Mutating a nanobody against a Desulfotomaculum DUF1801 protein

The starting design is a 121-residue nanobody (VHH) that sits against a DUF1801 domain-containing protein from Desulfotomaculum sp., using its framework as well as its CDR loops. Every structure and every effect on binding described here comes from computation, with nothing measured.

Target sequence: MYTKLIIDTLETLNTFDQIVVQIDQISSELRGRYMIFKARVLLLDGTNLRIYRAWKDGLEVVYNYYWLDQNNQLIIGWDNSHEVKGISTSPHHKHMGKQNIRVASDEITLANILNVIRDKILKS

Starting nanobody: QVQLQESGGGLVQAGGSLRLSCAASGRTSRISLMGWFRQAPGTEREFVAAIIVSSGNTYYADSVKGRFTISIDKAKNTVYLQMNSLKPEDTAVYYCAAYDSSGSSEDGVYWGQGTQVTVSS

Structure prediction before any mutation:
């Protein structure tokens, strides 16, 4: 049963309620052998985080965490959806700024990604 | 150990309302989240709604937002799901869930036995 994975995601988001204004567009679905979870997180500074997580047989196989400005332009994107040559953490990587510069990232959990976002919001 | 008991299910016509209740008993002091999932025949359990016990923050699946309201009576360790504007697509067994990340149960999640909700057209 994949329901614990959904609950864990919601609990993680709750620990960052200092910066989370609203969570919407929440959905979960089974597509073949995949459990898929989506949500949109509206943040304190008017930016938003788009969450896509997929598990196969209880193991996370895909994640996309895209932090977007109020015009839905990418600030930082974290994903593991393809190999990126020259990045030591491949397939785990992040996308930086409007140039979509891909760099190594070990920020591979939702909690770590939210820590990065929280630090940037509160320090700005 | 936590035990959950759902009630309030039944048969209702489309457009109608039902109120589900879930009473938690046992070692309830460490429950951090309570919520509702549902399962229709031939599908997996899907998320419906959740409430964080400490903050009162609520979360809703997009399919029920604006129609369903989750609430909690902390003194009774009871969570409620007010279901309004019910549709045939809401027909499912509704399961109460309680989460305790420090608990001894597998994955920290406790489940009720479920209550049937049937919405006729």
């Amino acid at each position: 049963m994949y329901t614990k994975l959904i609950i864990d995601t919601l609990e993680t988001l709750n620990t960052f309620d200092q910066i989370v204004v609203q969570i919407d567009q929440i959905s979960s679905e089974l597509r073949g052998r995949y459990m898929i979870f989506k949500a949109r997180v509206l943040l304190l500074d008017g930016t938003n985080l788009r969450i896509y997580r997929a598990w196969k047989d209880g193991l996370e196989v895909v994640y996309n965490y895209y932090w977007l400005d109020q015009n839905n332009q990418l600030i930082i994107g974290w994903d593991n959806s393809h190999e990126v040559k020259g990045i030591s953490t491949s397939p785990h990587h992040k996308h930086m700024g409007k140039q979509n510069i891909r760099v190594a990232s070990d920020e591979i959990t939702l909690a770590n990604i939210l820590n990065v976002i929280r630090d940037k919001i509160l320090k700005s | 150990q936590v035990q959950l008991q759902e009630s309030g299910g039944g048969l209702v016509q489309a457009g109608g309302s039902l109120r589900l209740s879930c009473a938690a008993s046992g070692r309830t002091s460490r429950i951090s989240l309570m919520g509702w999932f549902r399962q229709a025949p031939g599908t997996e359990r899907e998320f419906v709604a959740a409430i964080i016990v400490s903050s009162g923050n609520t979360y809703y699946a997009d399919s029920v937002k604006g129609r369903f309201t989750i609430s909690i009576d902390k003194a009774k360790n009871t969570v409620y799901l007010q279901m309004n504007s019910l549709k045939p697509e809401d027909t499912a067994v509704y399961y109460c869930a309680a989460y305790d990340s420090s608990g001894s149960s597998e994955d920290g999640v406790y489940w009720g036995q479920g209550t049937q909700v049937t919405v006729s057209s």

Numbering runs sequentially along each chain, without an antibody scheme. The nanobody covers the target's N-terminal helix: framework F37 and W111 lie against target T3, while L33, Y99 and V109 gather around target I7. Nanobody S32 hydrogen-bonds to target E11, and I52 rests on target N14. Beside the helix, nanobody F47, Y59 and D62 reach the target's I23 to S28 stretch.

Mutations are always in the nanobody. Each trial is compared with the template, meaning the best design so far.

Trial 1. With A50P, the design is predicted to bind worse. Alanine and proline at this CDR2 position both only graze target L10, but nanobody F47 loses its backbone hydrogen bond to target S28, and V109 comes off target K4. Proline's constrained backbone may disturb the strand that positions its neighbours.

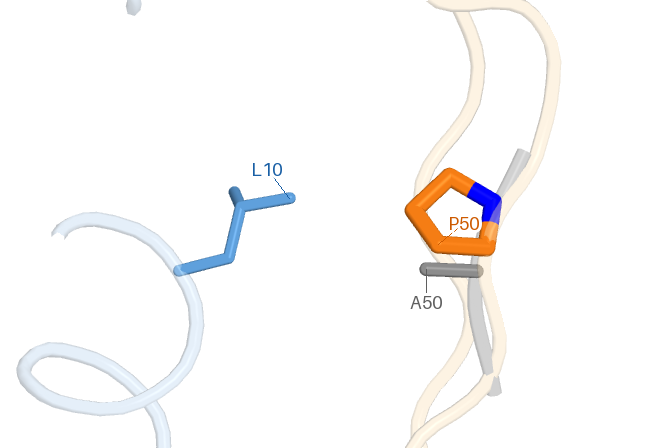
A50P near target L10, with the old side chain in gray, the new one in orange and target residues in blue. The close-ups each come from a single predicted structure, whose polar contacts are dashed; the text goes by what most predictions agree on, which may be fewer bonds.

Trial 2. L33A+I52T+S55G makes the modelled interface deteriorate sharply. No reliable pose emerges. In the template, L33 covers target I7 and E11, I52 covers target N14, and S55 skims that same asparagine. Shrinking all three probably removes too much surface against the helix, though their shares cannot be separated.

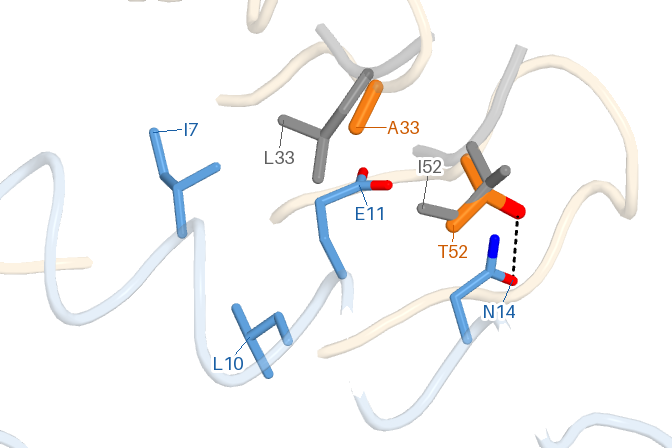
L33A and I52T with target I7, L10, E11 and N14.

Trial 3. L33F+I52A+Y59V is predicted to bind worse. The bulkier F33 leaves target I7 and lies on L10, E11 and N14, while A52 hardly reaches target N14. V59 keeps the tyrosine's contacts with target L10 and I23 and adds I26, and nanobody K65 forms a salt bridge with target D24. These gains may not repay the packing lost at 33 and 52.

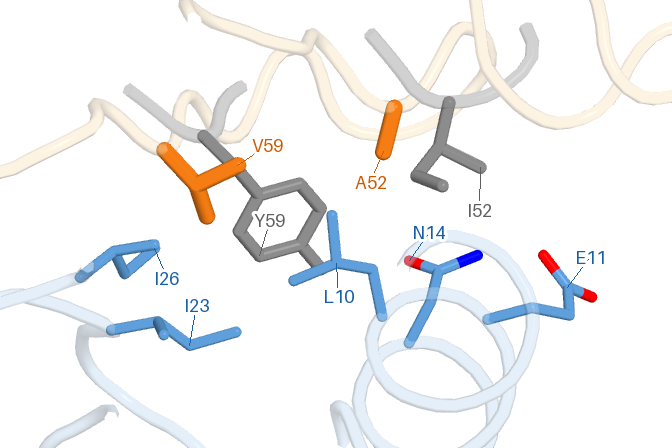
Y59V and I52A with target L10, E11, N14, I23 and I26.

Trial 4. Y99H+S105G improves the modelled interface and becomes the template. In CDR3, histidine keeps the tyrosine's packing on target I7 and E11, but hydrogen-bonds to E11 instead of D8. Nanobody I52 also gains contact with target E11, while D107 leaves target K4. The smaller polar ring may fit better beside the glutamate. Position 105 has no lasting target contact either way, but glycine could contribute through loop shape.

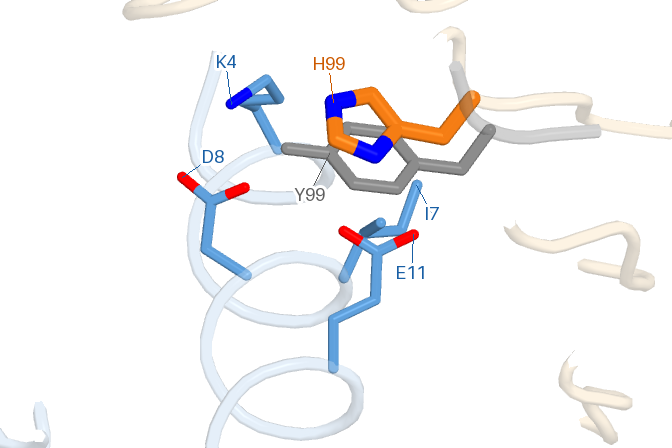
Y99H with target K4, I7, D8 and E11.

Trial 5. For N57D+Y59S+G105E, predicted binding is much worse. The complex has no trustworthy pose. Previously, N57 hydrogen-bonded to target N14, and Y59 lay across target L10 and I23. Serine offers that hydrophobic patch very little, which is one possible cause, but the two added negative charges are not tested separately here.

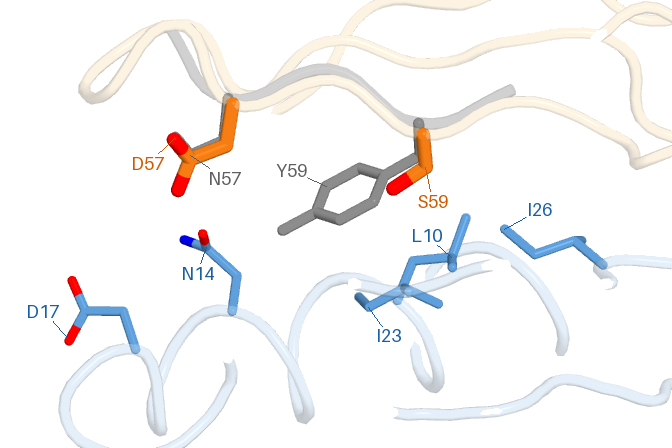
Y59S and N57D with target L10, N14, D17, I23 and I26.

Trial 6. S32L+V109W causes a large deterioration in the modelled interface. The nanobody cannot be placed with confidence. Leucine cannot make the side-chain hydrogen bond that S32 offers target E11, and tryptophan may be too big for the spot V109 fills against target K4 and I7. Either could be responsible.

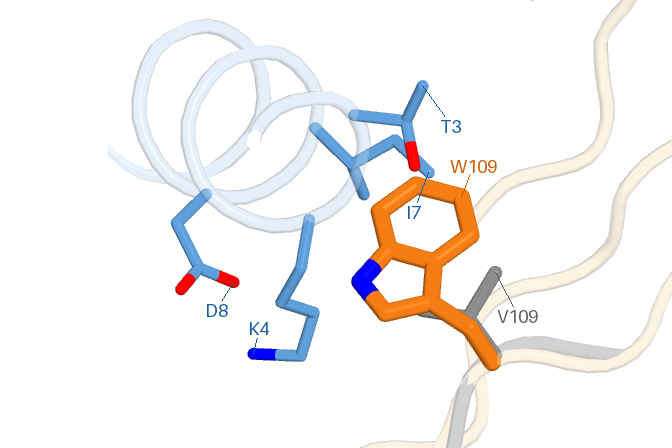
V109W laid onto the earlier design's pose, with target T3, K4, I7 and D8.

Trial 7. N57D on its own is predicted to bind better, and it is carried forward. The aspartate only brushes target N14, where the asparagine made a hydrogen bond. Nanobody S55 also loses a hydrogen bond to N14, while Y59 gains one. That rearrangement may favor the tyrosine, although the contacts do not clearly explain the gain. It does suggest that N57D alone was not the problem in trial 5.

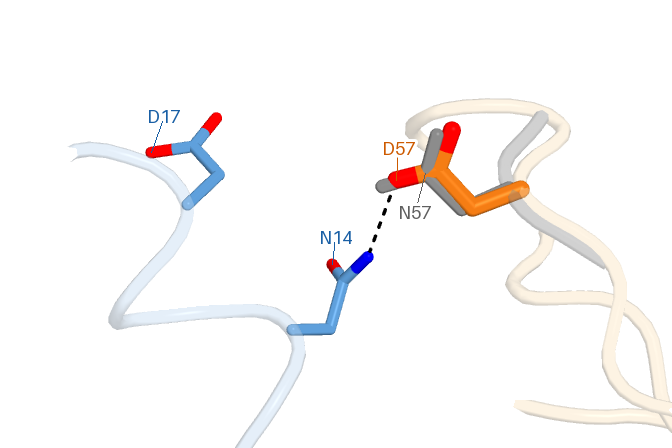
N57D with target N14 and D17.

Trial 8. The combination I52S+S55E+D57L is predicted to bind far worse. S52 trades isoleucine's packing on target E11 and N14 for a hydrogen bond to N14. E55 makes no stable contact, perhaps because target D17 nearby is also acidic. L57 finds target D17 and V20, and Y59 adds contacts with the N14 backbone and I26. However, nanobody L33 loses both target I7 and E11, suggesting that the new contacts cost the central grip on the helix.

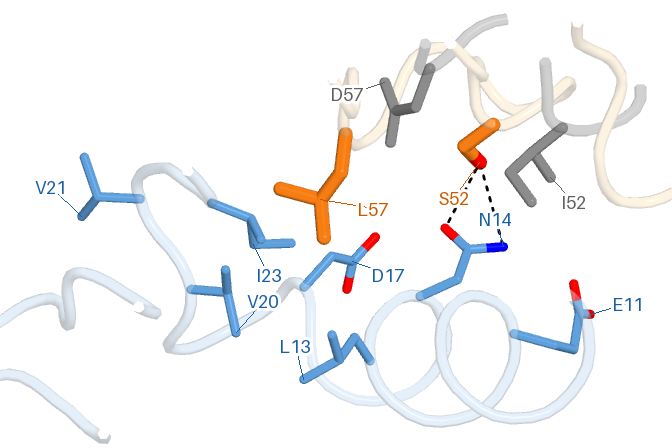
D57L and I52S with target E11, L13, N14, D17, V20, V21 and I23.

Trial 9. After G108S, the modelled interface deteriorates badly. No dependable pose remains, even though this CDR3 glycine only grazes target K4. Lost contact hardly explains that, so the loop may need a backbone conformation, or a tight fit, that only glycine allows.

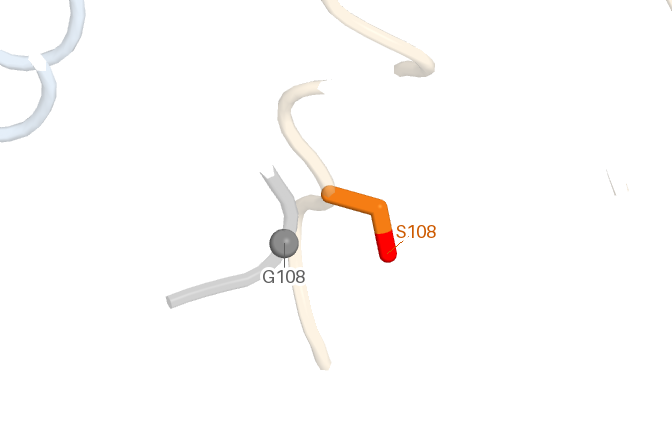
G108S, with no target residue close enough to be drawn.

Trial 10. S55K leaves predicted binding essentially unchanged, so the template stays. Serine scarcely touches target N14, whereas lysine packs on it, hydrogen-bonds to its side chain and backbone, and forms a salt bridge with target D17. The chemistry is complementary, but the cost of desolvating and ordering a flexible lysine may cancel the benefit.

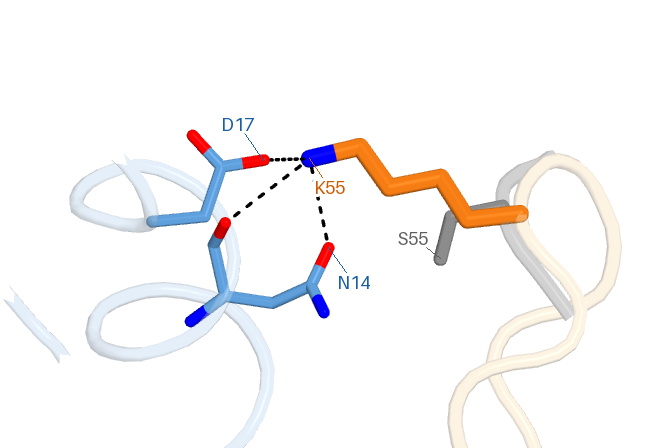
S55K with target N14 and D17.

Trial 11. With D57F+Y59R+G108A, the nanobody is predicted to bind much worse. Again the pose is unresolved. The set removes the tyrosine that packs on target L10 and I23 and bonds to N14, and puts a bulky ring at 57 beside it. It also replaces G108, which fits the idea that glycine is needed there without proving it.

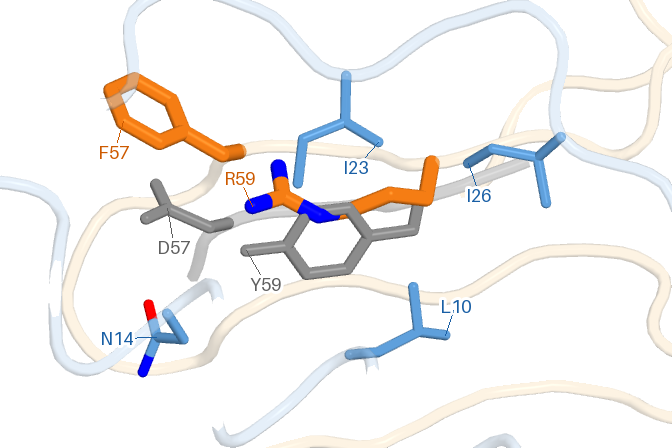
Y59R and D57F with target L10, N14, I23 and I26.

Trial 12. The modelled interface improves with R30G+S55K+E106D, giving a new template. K55 makes the same contacts with target N14 and D17 as in trial 10. Position 30 in CDR1 has no persistent target contact before or after, D106 comes just within reach of target K4, and framework E44 loses target M35. Since S55K alone was neutral, the gain presumably needs one or both of the other mutations, perhaps through loop shape.

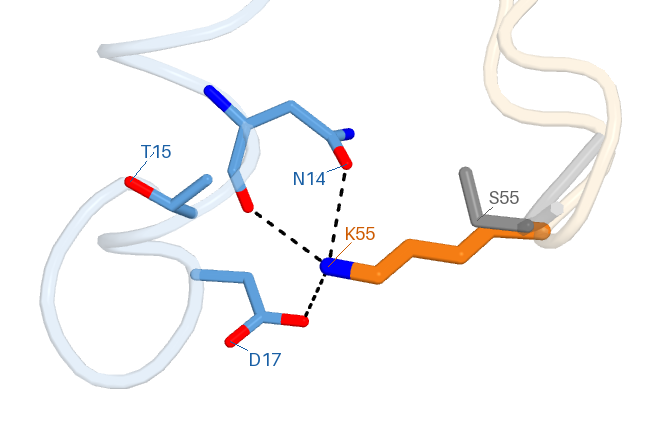
S55K with target N14, T15 and D17.

Trial 13. L33V is predicted to bind far worse. Valine still touches target I7 and E11, and Y59 gains target I26, but nanobody F37 loses its packing on target I6 and K55 its packing on N14. The shorter side chain may change how the whole helix seats. Together with the alanine and phenylalanine variants, this suggests that leucine's particular size and shape matter.

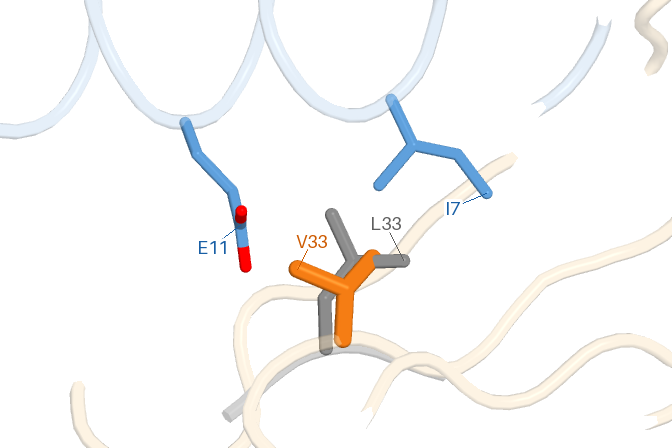
L33V with target I7 and E11.

Trial 14. Y59V by itself makes the modelled interface deteriorate steeply. Valine packs on target L10, I23 and I26 but cannot replace the tyrosine's hydrogen bond to N14. Nanobody K55 loses its hydrogen bonds to N14 too, and L33 shifts from target I7 toward L10. Tyrosine seems to suit this spot because it serves both the hydrophobic patch and its polar edge.

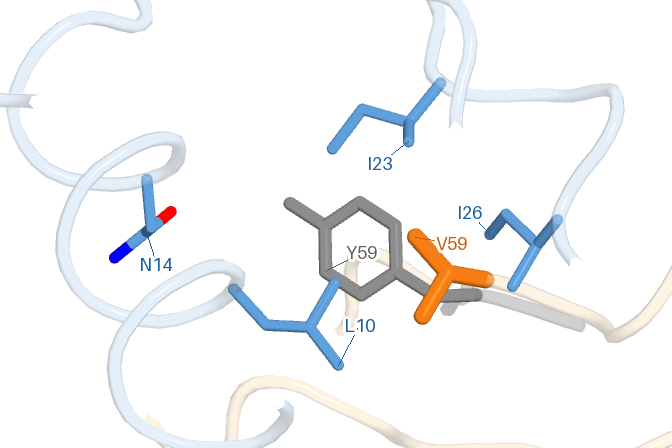
Y59V with target L10, N14, I23 and I26.

Trial 15. For I52L+K55M, the prediction is much worse binding. There is no credible pose. Methionine gives up lysine's hydrogen bonds to target N14 and its salt bridge with D17, while leucine changes the branching of the side chain resting on N14. An uncharged serine was tolerated at 55, so lost charge alone seems an incomplete explanation.

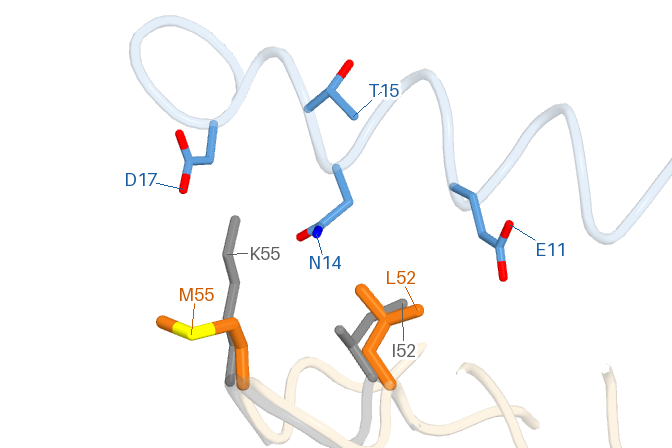
K55M and I52L with target E11, N14, T15 and D17.

The best design is the template from trial 12, carrying R30G+S55K+N57D+Y99H+S105G+E106D. It is predicted to bind far better than the start, with a confidently modelled interface.

Final nanobody: QVQLQESGGGLVQAGGSLRLSCAASGRTSGISLMGWFRQAPGTEREFVAAIIVSKGDTYYADSVKGRFTISIDKAKNTVYLQMNSLKPEDTAVYYCAAHDSSGSGDDGVYWGQGTQVTVSS

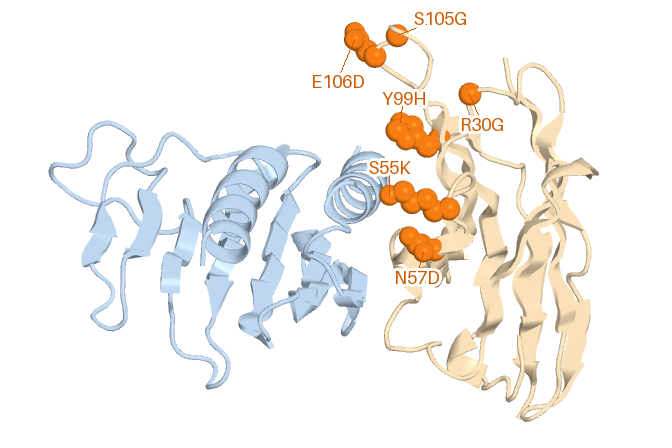
The whole final complex, with the target in pale blue, the nanobody in pale orange and side chains that differ from the start as orange spheres.

For this target, the predictions favor close hydrophobic packing along the helix face at T3, I6, I7 and L10. Nanobody L33, F37, F47, V109 and W111 supply it, while F47 and D62 add hydrogen bonds involving the backbone at target S28 and I26. Target E11 is well served by small polar partners, here S32 and H99. Around target N14, the favored arrangement is isoleucine at 52 for packing, with K55, D57 and Y59 making hydrogen bonds in the final model. K55 also pairs with target D17, though it brings no predicted gain alone.

The clearest things to avoid are valine at 33 or 59, proline at 50 and serine at 108, each unfavorable on its own. Replacing I52 or putting bulky hydrophobic residues at 57 or 109 also fares poorly, but only tested in combinations. Overall, the predictions favor keeping L33, Y59 and G108 and adjusting the polar residues around them, since extra contacts do not reliably make up for a disturbed fit on the helix.